Scientist: The target is a bacterial single-stranded DNA-binding protein: MHTSTVKILGAKAVDFKPDDGSGRHYDHVQLFCQIPMDLSQGNSIGNGCETFNWQDSANIKSLRQFKQSDFPIEAQITFDMVTSGKGVKYVVVDVKLPQPSRTT

The starting binder is a minibinder of 80 residues: SNMMSRAEVEALLRELAREARRRFRRLRRQGLPPLQAQARAHIEVNDILQAQAGRLTGADYQYLDEELQHRILPEVVRNN

The two are predicted to dock like this:
């Protein structure tokens, strides 16, 4: 697992079962994140937008406390690598938001 | 059944691309920085995709979702 500080540009809940007999259930939050371009390859500069899935869709509730004007939101995001026979994908397993709770 | 044919899926992809450009341009005219306009346009266009989700197989839904994220939105930002 790997934790990074990431700007969240937006989020969208997905809760959907295709009517194709597969039994598949998409149940997650799509996080739209501002990510620094990969500087290690040297052919990109600046920032990009990437989407990551954060299971499950109920997690959108933690973001509903923010107004439209609060975005982008800086958060600590913990990623997990999921290996397949073809490669590596990142999924979000935790998001620590800058909570307006009284922590002082 | 009500599942989209391949031709209908490709027509939806073209609609998503057209809508992504229109919304990105509108958001840019409203003053949003490029990455924020990209994210907002993507969210709005994803609503169009989701409205059709009941007529998509899981494979076609994933195809459209990946095309939107990895080709359509980046091209719209680059070209506008």
């Amino acid at each position: 697992m790997h934790t990074s500080t990431v700007k969240i540009l937006g989020a969208k809940a997905v809760d959907f079962k295709p009517d194709d007999g597969s039994g598949r259930h998409y149940d997650h939050v799509q996080l739209f994140c501002q990510i620094p371009m990969d500087l290690s390859q040297g052919n990109s500069i600046g920032n990009g937008c990437e989407t990551f899935n954060w299971q499950d869709s109920a997690n959108i509730k933690s973001l509903r406390q923010f107004k439209q004007s609060d975005f982008p939101i800086e958060a600590q995001i913990t990623f997990d690598m999921v290996t397949s026979g073809k490669g590596v994908k990142y999924v979000v397993v935790d998001v620590k938001l800058p909570q307006p709770s009284r922590t002082t | 059944s009500n599942m989209m044919s391949r031709a209908e899926v490709e027509a939806l992809l073209r609609e998503l691309a057209r809508e992504a450009r229109r919304r990105f341009r509108r958001l840019r005219r409203q003053g949003l920085p490029p990455l924020q306009a990209q994210a907002r346009a993507h969210i709005e266009v994803n609503d169009i995709l989701q409205a059709q989700a009941g007529r998509l197989t899981g494979a076609d839904y994933q195809y459209l979702d990946e095309e939107l994220q990895h080709r359509i939105l980046p091209e719209v930002v680059r070209n506008n």

Where do they meet?

Colleague: The binder's helix 2 lies across the target's strands, around Leu9, Lys12 and Phe32. Helix 3 and the loop before it reach the target's Phe16, Tyr26 and the loop carrying Asp20. Every structure and effect here is computed from a prediction model, and none is measured. Each round is compared with the parent, the best design so far.

Scientist: What does G58A do, at the start of helix 3?

Colleague: It is predicted to be helpful. The binder's Gly58 makes backbone hydrogen bonds to the target's Asp20 and Tyr26. Alanine keeps them and adds contact with the target's Pro18 and Arg24. Its methyl probably fills a small gap, and alanine also suits a helix better. This becomes the parent.

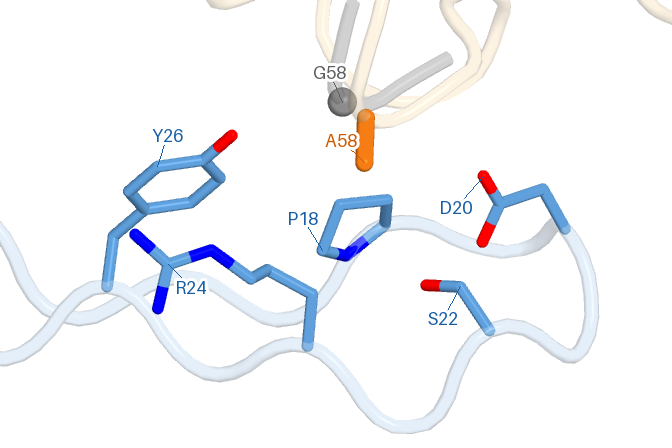
G58A near the target's Pro18, Asp20, Arg24 and Tyr26, with the old side chain gray, the new one orange and target residues blue. Throughout, dashed lines are the polar contacts of just the one model drawn; some don't hold up in repeat predictions, and the text doesn't count them.

Scientist: And D47R/Y61A, across helices 2 and 3?

Colleague: The predicted effect is strongly negative, so the parent stays. The model cannot place this binder reliably. Asp47 forms a salt bridge with the target's Lys12, where arginine would bring like charges together. Alanine removes the ring that Tyr61 rests against the target's Phe16 and Tyr26. Either swap could be responsible.

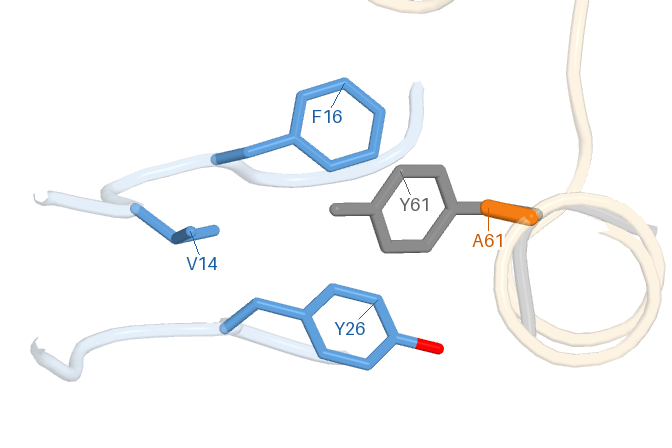
Y61A laid onto the parent's pose, with the target's Val14, Phe16 and Tyr26.

Scientist: What about Q38F in helix 2?

Colleague: By the model, it is far less likely to bind. The parent's Gln38 touches the target's Cys49, but with phenylalanine no dependable arrangement emerges. A rigid ring may not fit where a flexible, polar side chain does.

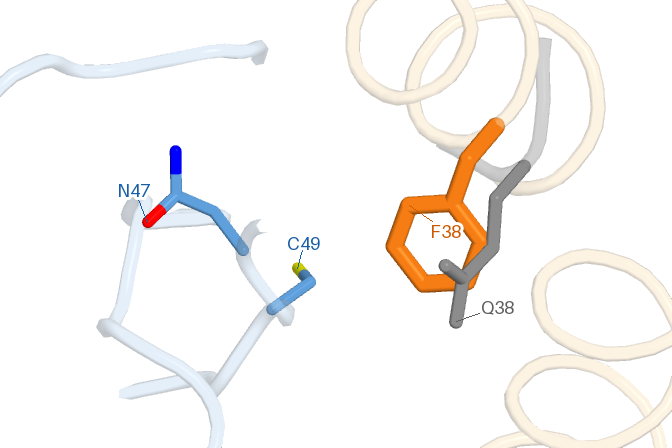
Q38F beside the target's Asn47 and Cys49.

Scientist: Further along that helix, N46L?

Colleague: That is predicted to be very helpful. The binder's Asn46 lies against the target's Lys12, and leucine keeps that contact while also reaching Phe32. A nonpolar side chain plausibly suits the lysine's hydrocarbon stem and the aromatic ring better than an amide does. The new parent carries G58A/N46L.

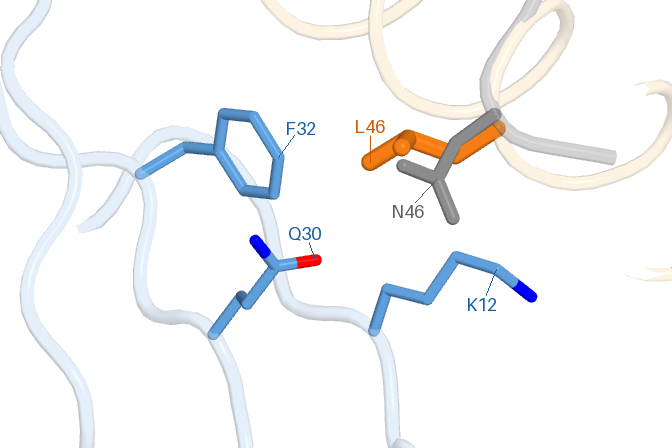
N46L with the target's Lys12, Gln30 and Phe32.

Scientist: How does D65F fare in helix 3?

Colleague: The model makes it much less likely to bind. Asp65 only grazes the target's Gln30 in this parent. Phenylalanine makes fuller contact there, but the binder's Gln38 loses the target's Cys49. The ring may nudge the binder out of position.

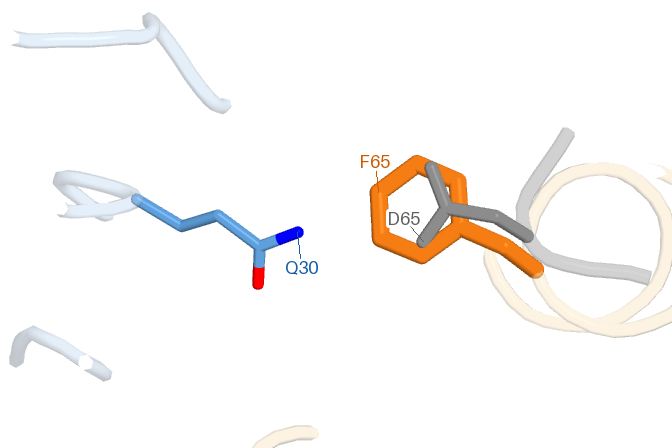
D65F beside the target's Gln30.

Scientist: What happens with L46F/A58Q?

Colleague: Together they are predicted to be very harmful, and the binder's placement becomes uncertain. Both swaps enlarge side chains already touching the target, Leu46 at Lys12 and Phe32, and Ala58 at Pro18 and Arg24. Crowding is plausible at either spot.

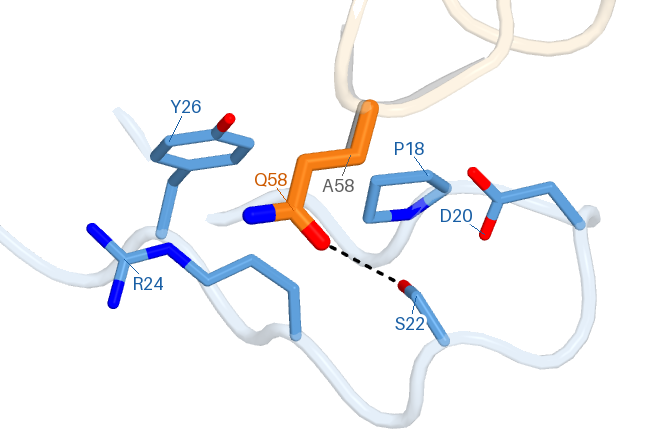
A58Q among the target's Pro18, Asp20, Arg24 and Tyr26.

Scientist: And D47Q/T57F?

Colleague: Their predicted effect is heavily negative, again without a trustworthy model of the complex. Glutamine removes the charge that pairs with the target's Lys12. Phenylalanine replaces the small, polar Thr57 beside the target's acidic Asp20. This round cannot separate the two.

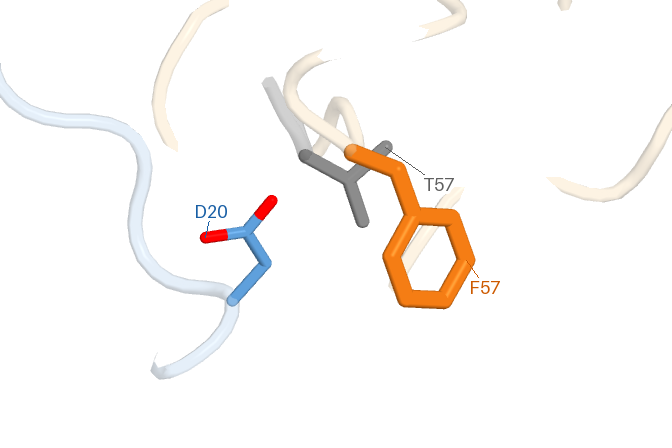
T57F next to the target's Asp20.

Scientist: What does D47N do alone?

Colleague: It is predicted to be harmless, with no real gain, so the parent keeps Asp47. The salt bridge to the target's Lys12 becomes a hydrogen bond. A neutral partner of similar size apparently serves, which suggests that lost charge alone does not explain the previous round.

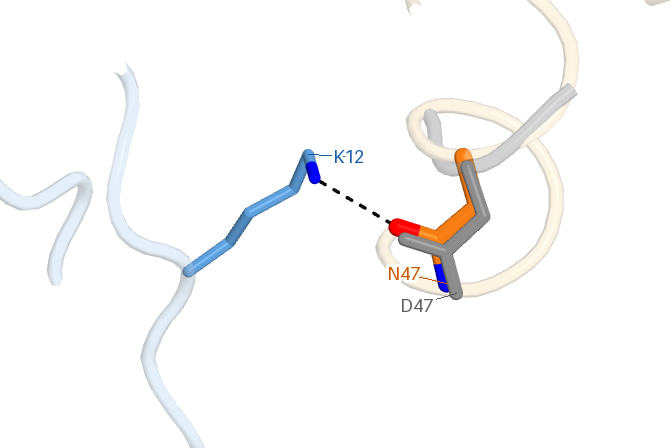
D47N with the target's Lys12.

Scientist: Back in helix 3, D65L?

Colleague: The predicted effect is neutral, and Asp65 stays. Leucine, like aspartate, only brushes the target's Gln30. The position seems to need no charge, so phenylalanine's trouble more probably lies in its size or shape.

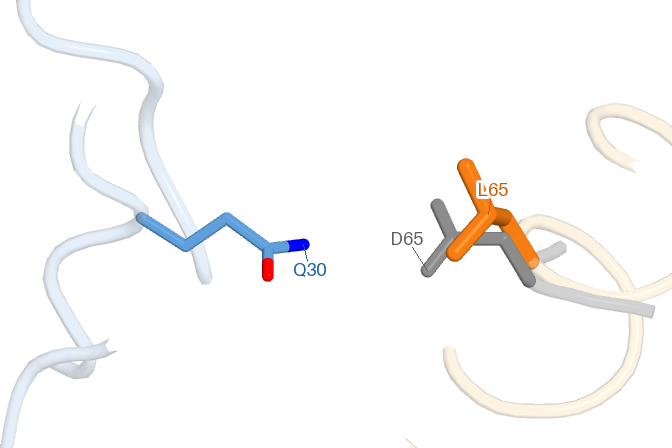
D65L near the target's Gln30.

Scientist: What about H42W, in the middle of helix 2?

Colleague: It is predicted to do a great deal of harm. His42 rests on the target's Phe32, and tryptophan extends to Ala11, Gln30 and Thr51 as well. The binder's Gln38 gains contact with Phe32 but loses Cys49, while its Leu35 and Ile43 lose the target's Gly48 and Phe32, respectively. The larger ring appears to win contacts by displacing its neighbours.

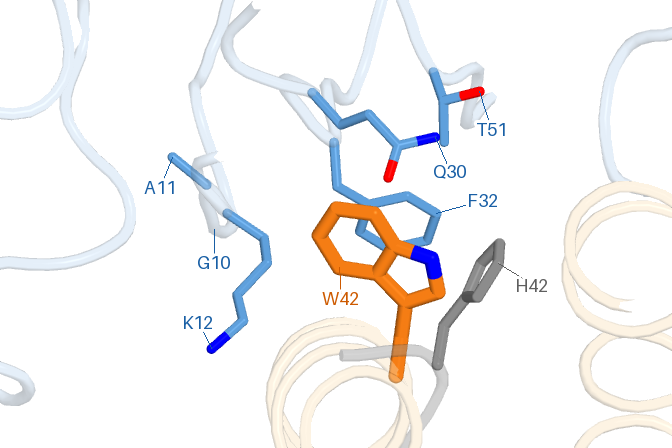
H42W with the target's Ala11, Gln30, Phe32 and Thr51.

Scientist: And D65F/L73I, both in helix 3?

Colleague: This pair is less likely to bind, by the model. Phe65 again meets the target's Gln30, and the binder's Gln38 again loses Cys49. The setback is smaller than with D65F alone, but the contacts do not explain why, since neither leucine nor isoleucine at 73 steadily touches the target.

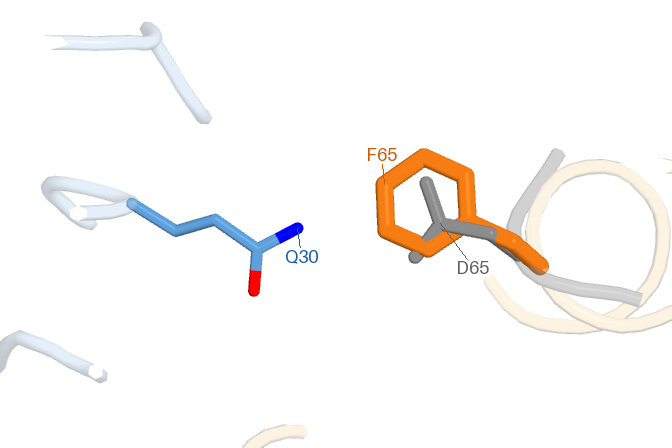
D65F, from the D65F/L73I variant, with the target's Gln30.

Scientist: How about A39I/Y61M?

Colleague: The model predicts a large negative effect. The binder adopts a different pose, with Ile39 against the target's Phe52, Phe79 and Tyr90, whereas Ala39 sits on Leu9 and Phe32. Met61 has no lasting contact to replace those of Tyr61 with Phe16 and Tyr26. Added bulk at 39, the missing ring at 61, or both could unseat it.

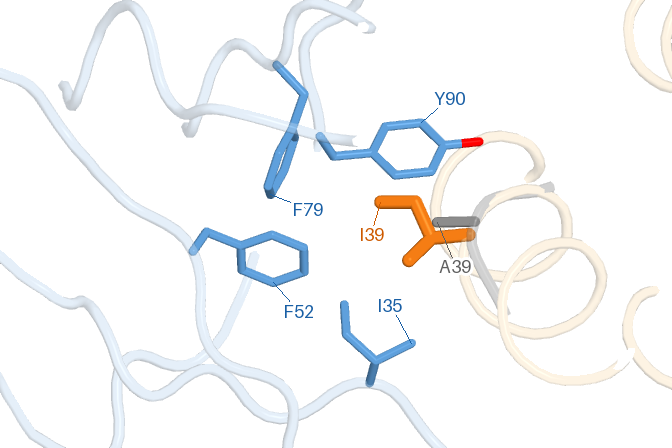
A39I with the old binder laid onto the new pose, near the target's Ile35, Phe52, Phe79 and Tyr90.

Scientist: What comes of I43Q/L46Q in helix 2?

Colleague: They are predicted to be very harmful. Gln43 keeps the target's Gly10 and Phe32 and hydrogen bonds to the Ala11 backbone, but loses Lys12. Gln46 keeps Lys12 and trades Phe32 for Gln30, while the binder's Gln50 gains the target's Val14. The new contacts probably cannot repay the loss of nonpolar packing, though each swap's share is unknown.

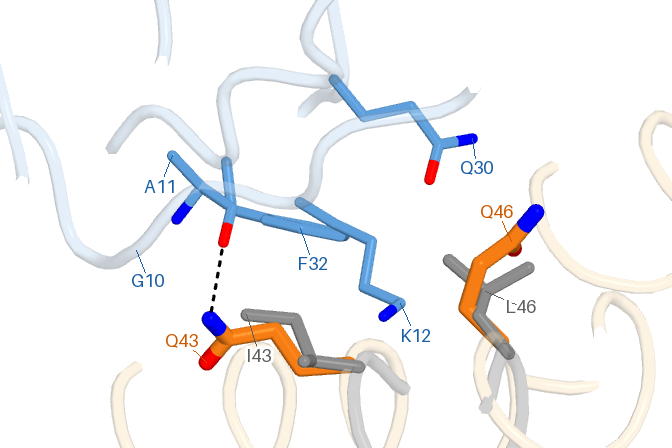
I43Q/L46Q with the target's Gly10, Ala11, Lys12, Gln30 and Phe32.

Scientist: And Q62W, in helix 3?

Colleague: Binding becomes much less likely in the model. Gln62 just skims the target's Tyr26, while tryptophan presses against Tyr26 and His28. The binder's Ala58 gains contact with Tyr26, and its Gln50 a hydrogen bond to Lys12. However, Tyr61 loses Tyr26 and Gln38 loses Cys49, suggesting that the big ring disturbs the existing fit.

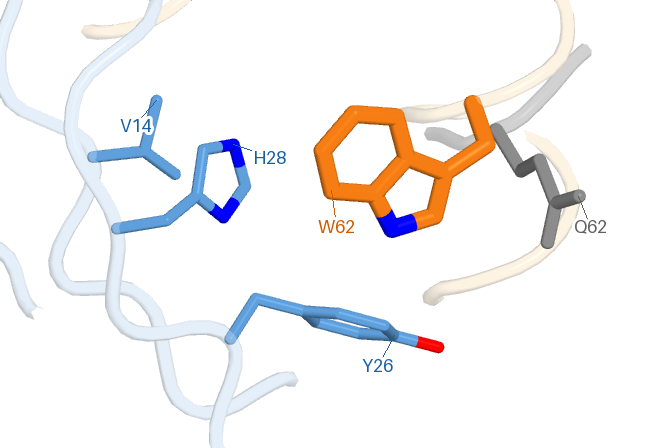
Q62W with the target's Val14, Tyr26 and His28.

Scientist: What does A58M do?

Colleague: Its predicted effect is sharply negative. Methionine keeps the target's Pro18 and Arg24 and leans on Tyr26, but the backbone hydrogen bond to Tyr26 disappears. The binder's Gln50 gains a hydrogen bond to Lys12, while Gln38 again parts from Cys49. There seems to be room at 58 for a methyl and little more.

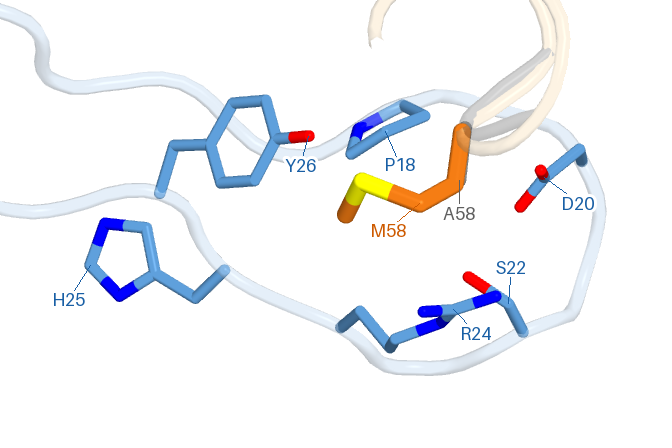
A58M among the target's Pro18, Asp20, Arg24 and Tyr26.

Scientist: Then A39F, in helix 2?

Colleague: That is predicted to be severely harmful, and the model finds no convincing placement. Ala39 sits close against the target's Leu9 and Phe32. Those partners are nonpolar, but a ring probably has no space between them and the helix.

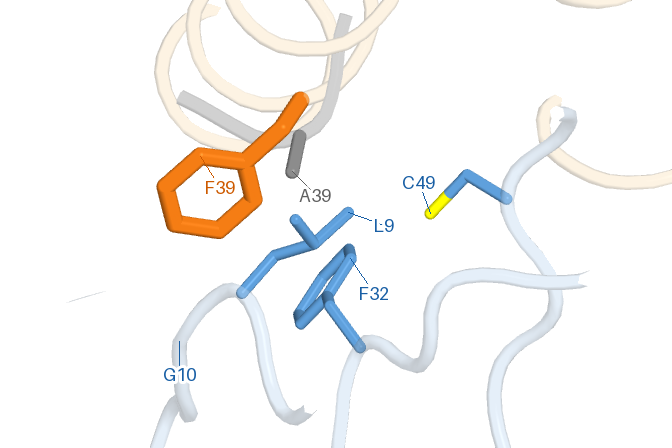
A39F with the target's Leu9, Gly10, Phe32 and Cys49.

Scientist: What about the loop swaps M3V/T57I?

Colleague: They make the binder less likely to bind, by the model. Met3 touches the target's Asp19, whereas the shorter valine makes no steady contact. Ile57 still meets the target's Asp20 but lacks threonine's hydroxyl. Lost reach or lost polarity could each matter.

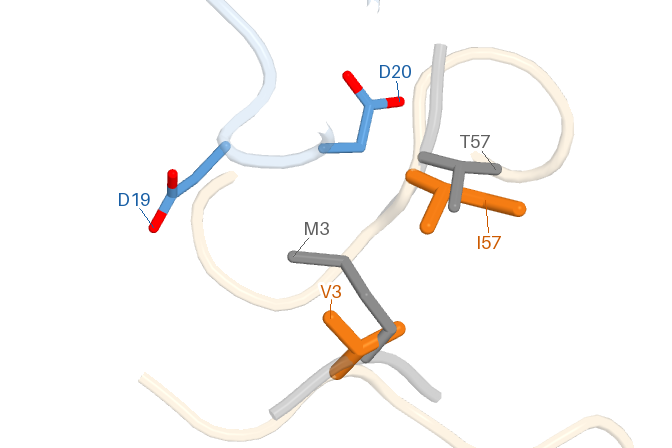
M3V/T57I beside the target's Asp19 and Asp20.

Scientist: And M3F/L56F, also in loops?

Colleague: The predicted effect is positive, and both swaps are kept. Phe3 touches the target's Asp20 as well as Asp19. Leu56 grazes the target's Pro18, and Phe56 lightly touches both Pro18 and Phe16. Loops may accommodate rings more easily than the closely seated helices do, though neither swap can be credited alone.

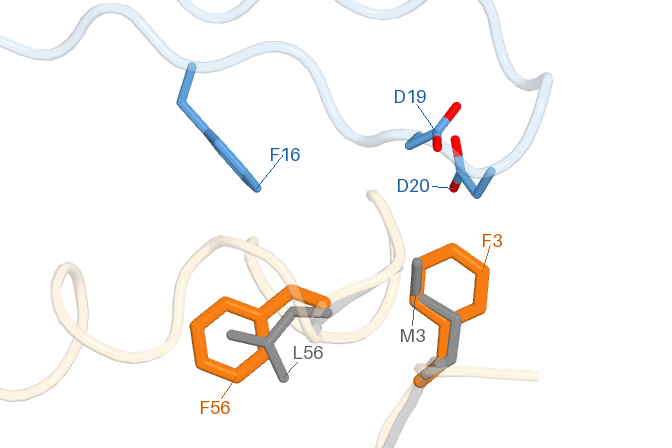
M3F/L56F with the target's Phe16, Asp19 and Asp20.

Scientist: Which design comes out best overall?

Colleague: The one carrying M3F/N46L/L56F/G58A, which has a confidently modelled interface and is predicted to be far more likely to bind than the start: SNFMSRAEVEALLRELAREARRRFRRLRRQGLPPLQAQARAHIEVLDILQAQAGRFTAADYQYLDEELQHRILPEVVRNN

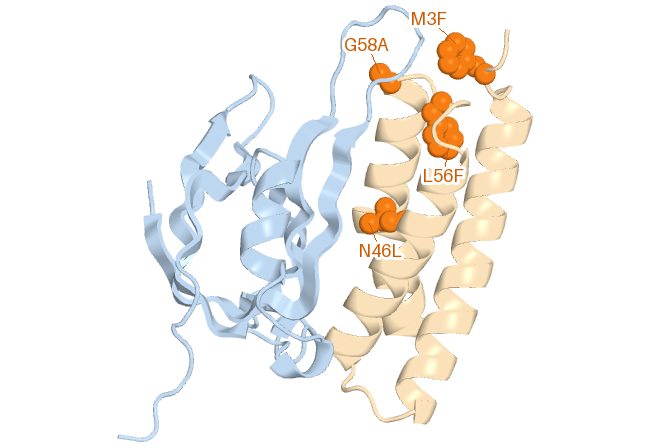
The final complex, with the target pale blue, the binder pale orange and side chains that differ from the start as orange spheres.

Scientist: So what does this target want from a binder?

Colleague: The predictions favor a close, largely nonpolar fit of helix 2 over the target's Leu9, Phe32 and Lys12. On the binder, that means a small Ala39, a modest ring at His42, and aliphatic Ile43 and Leu46. Position 47 suits a short polar partner for Lys12, either aspartate or asparagine.

In helix 3, they favor alanine at 58, with its backbone hydrogen bonds to the target's Asp20 and Tyr26 intact. The best design also keeps Tyr61 against the target's Phe16 and Tyr26, and Thr57 beside Asp20, though neither is changed in isolation. Phenylalanines at loop positions 3 and 56 are favored as a pair.

The main thing to avoid is bulk on the contacting helices: large aromatics at 38, 39, 42, 62 or 65, or methionine at 58. Making both 43 and 46 polar is also disfavored. In these predictions, a new contact seldom pays when it costs an existing one, such as that between the binder's Gln38 and the target's Cys49.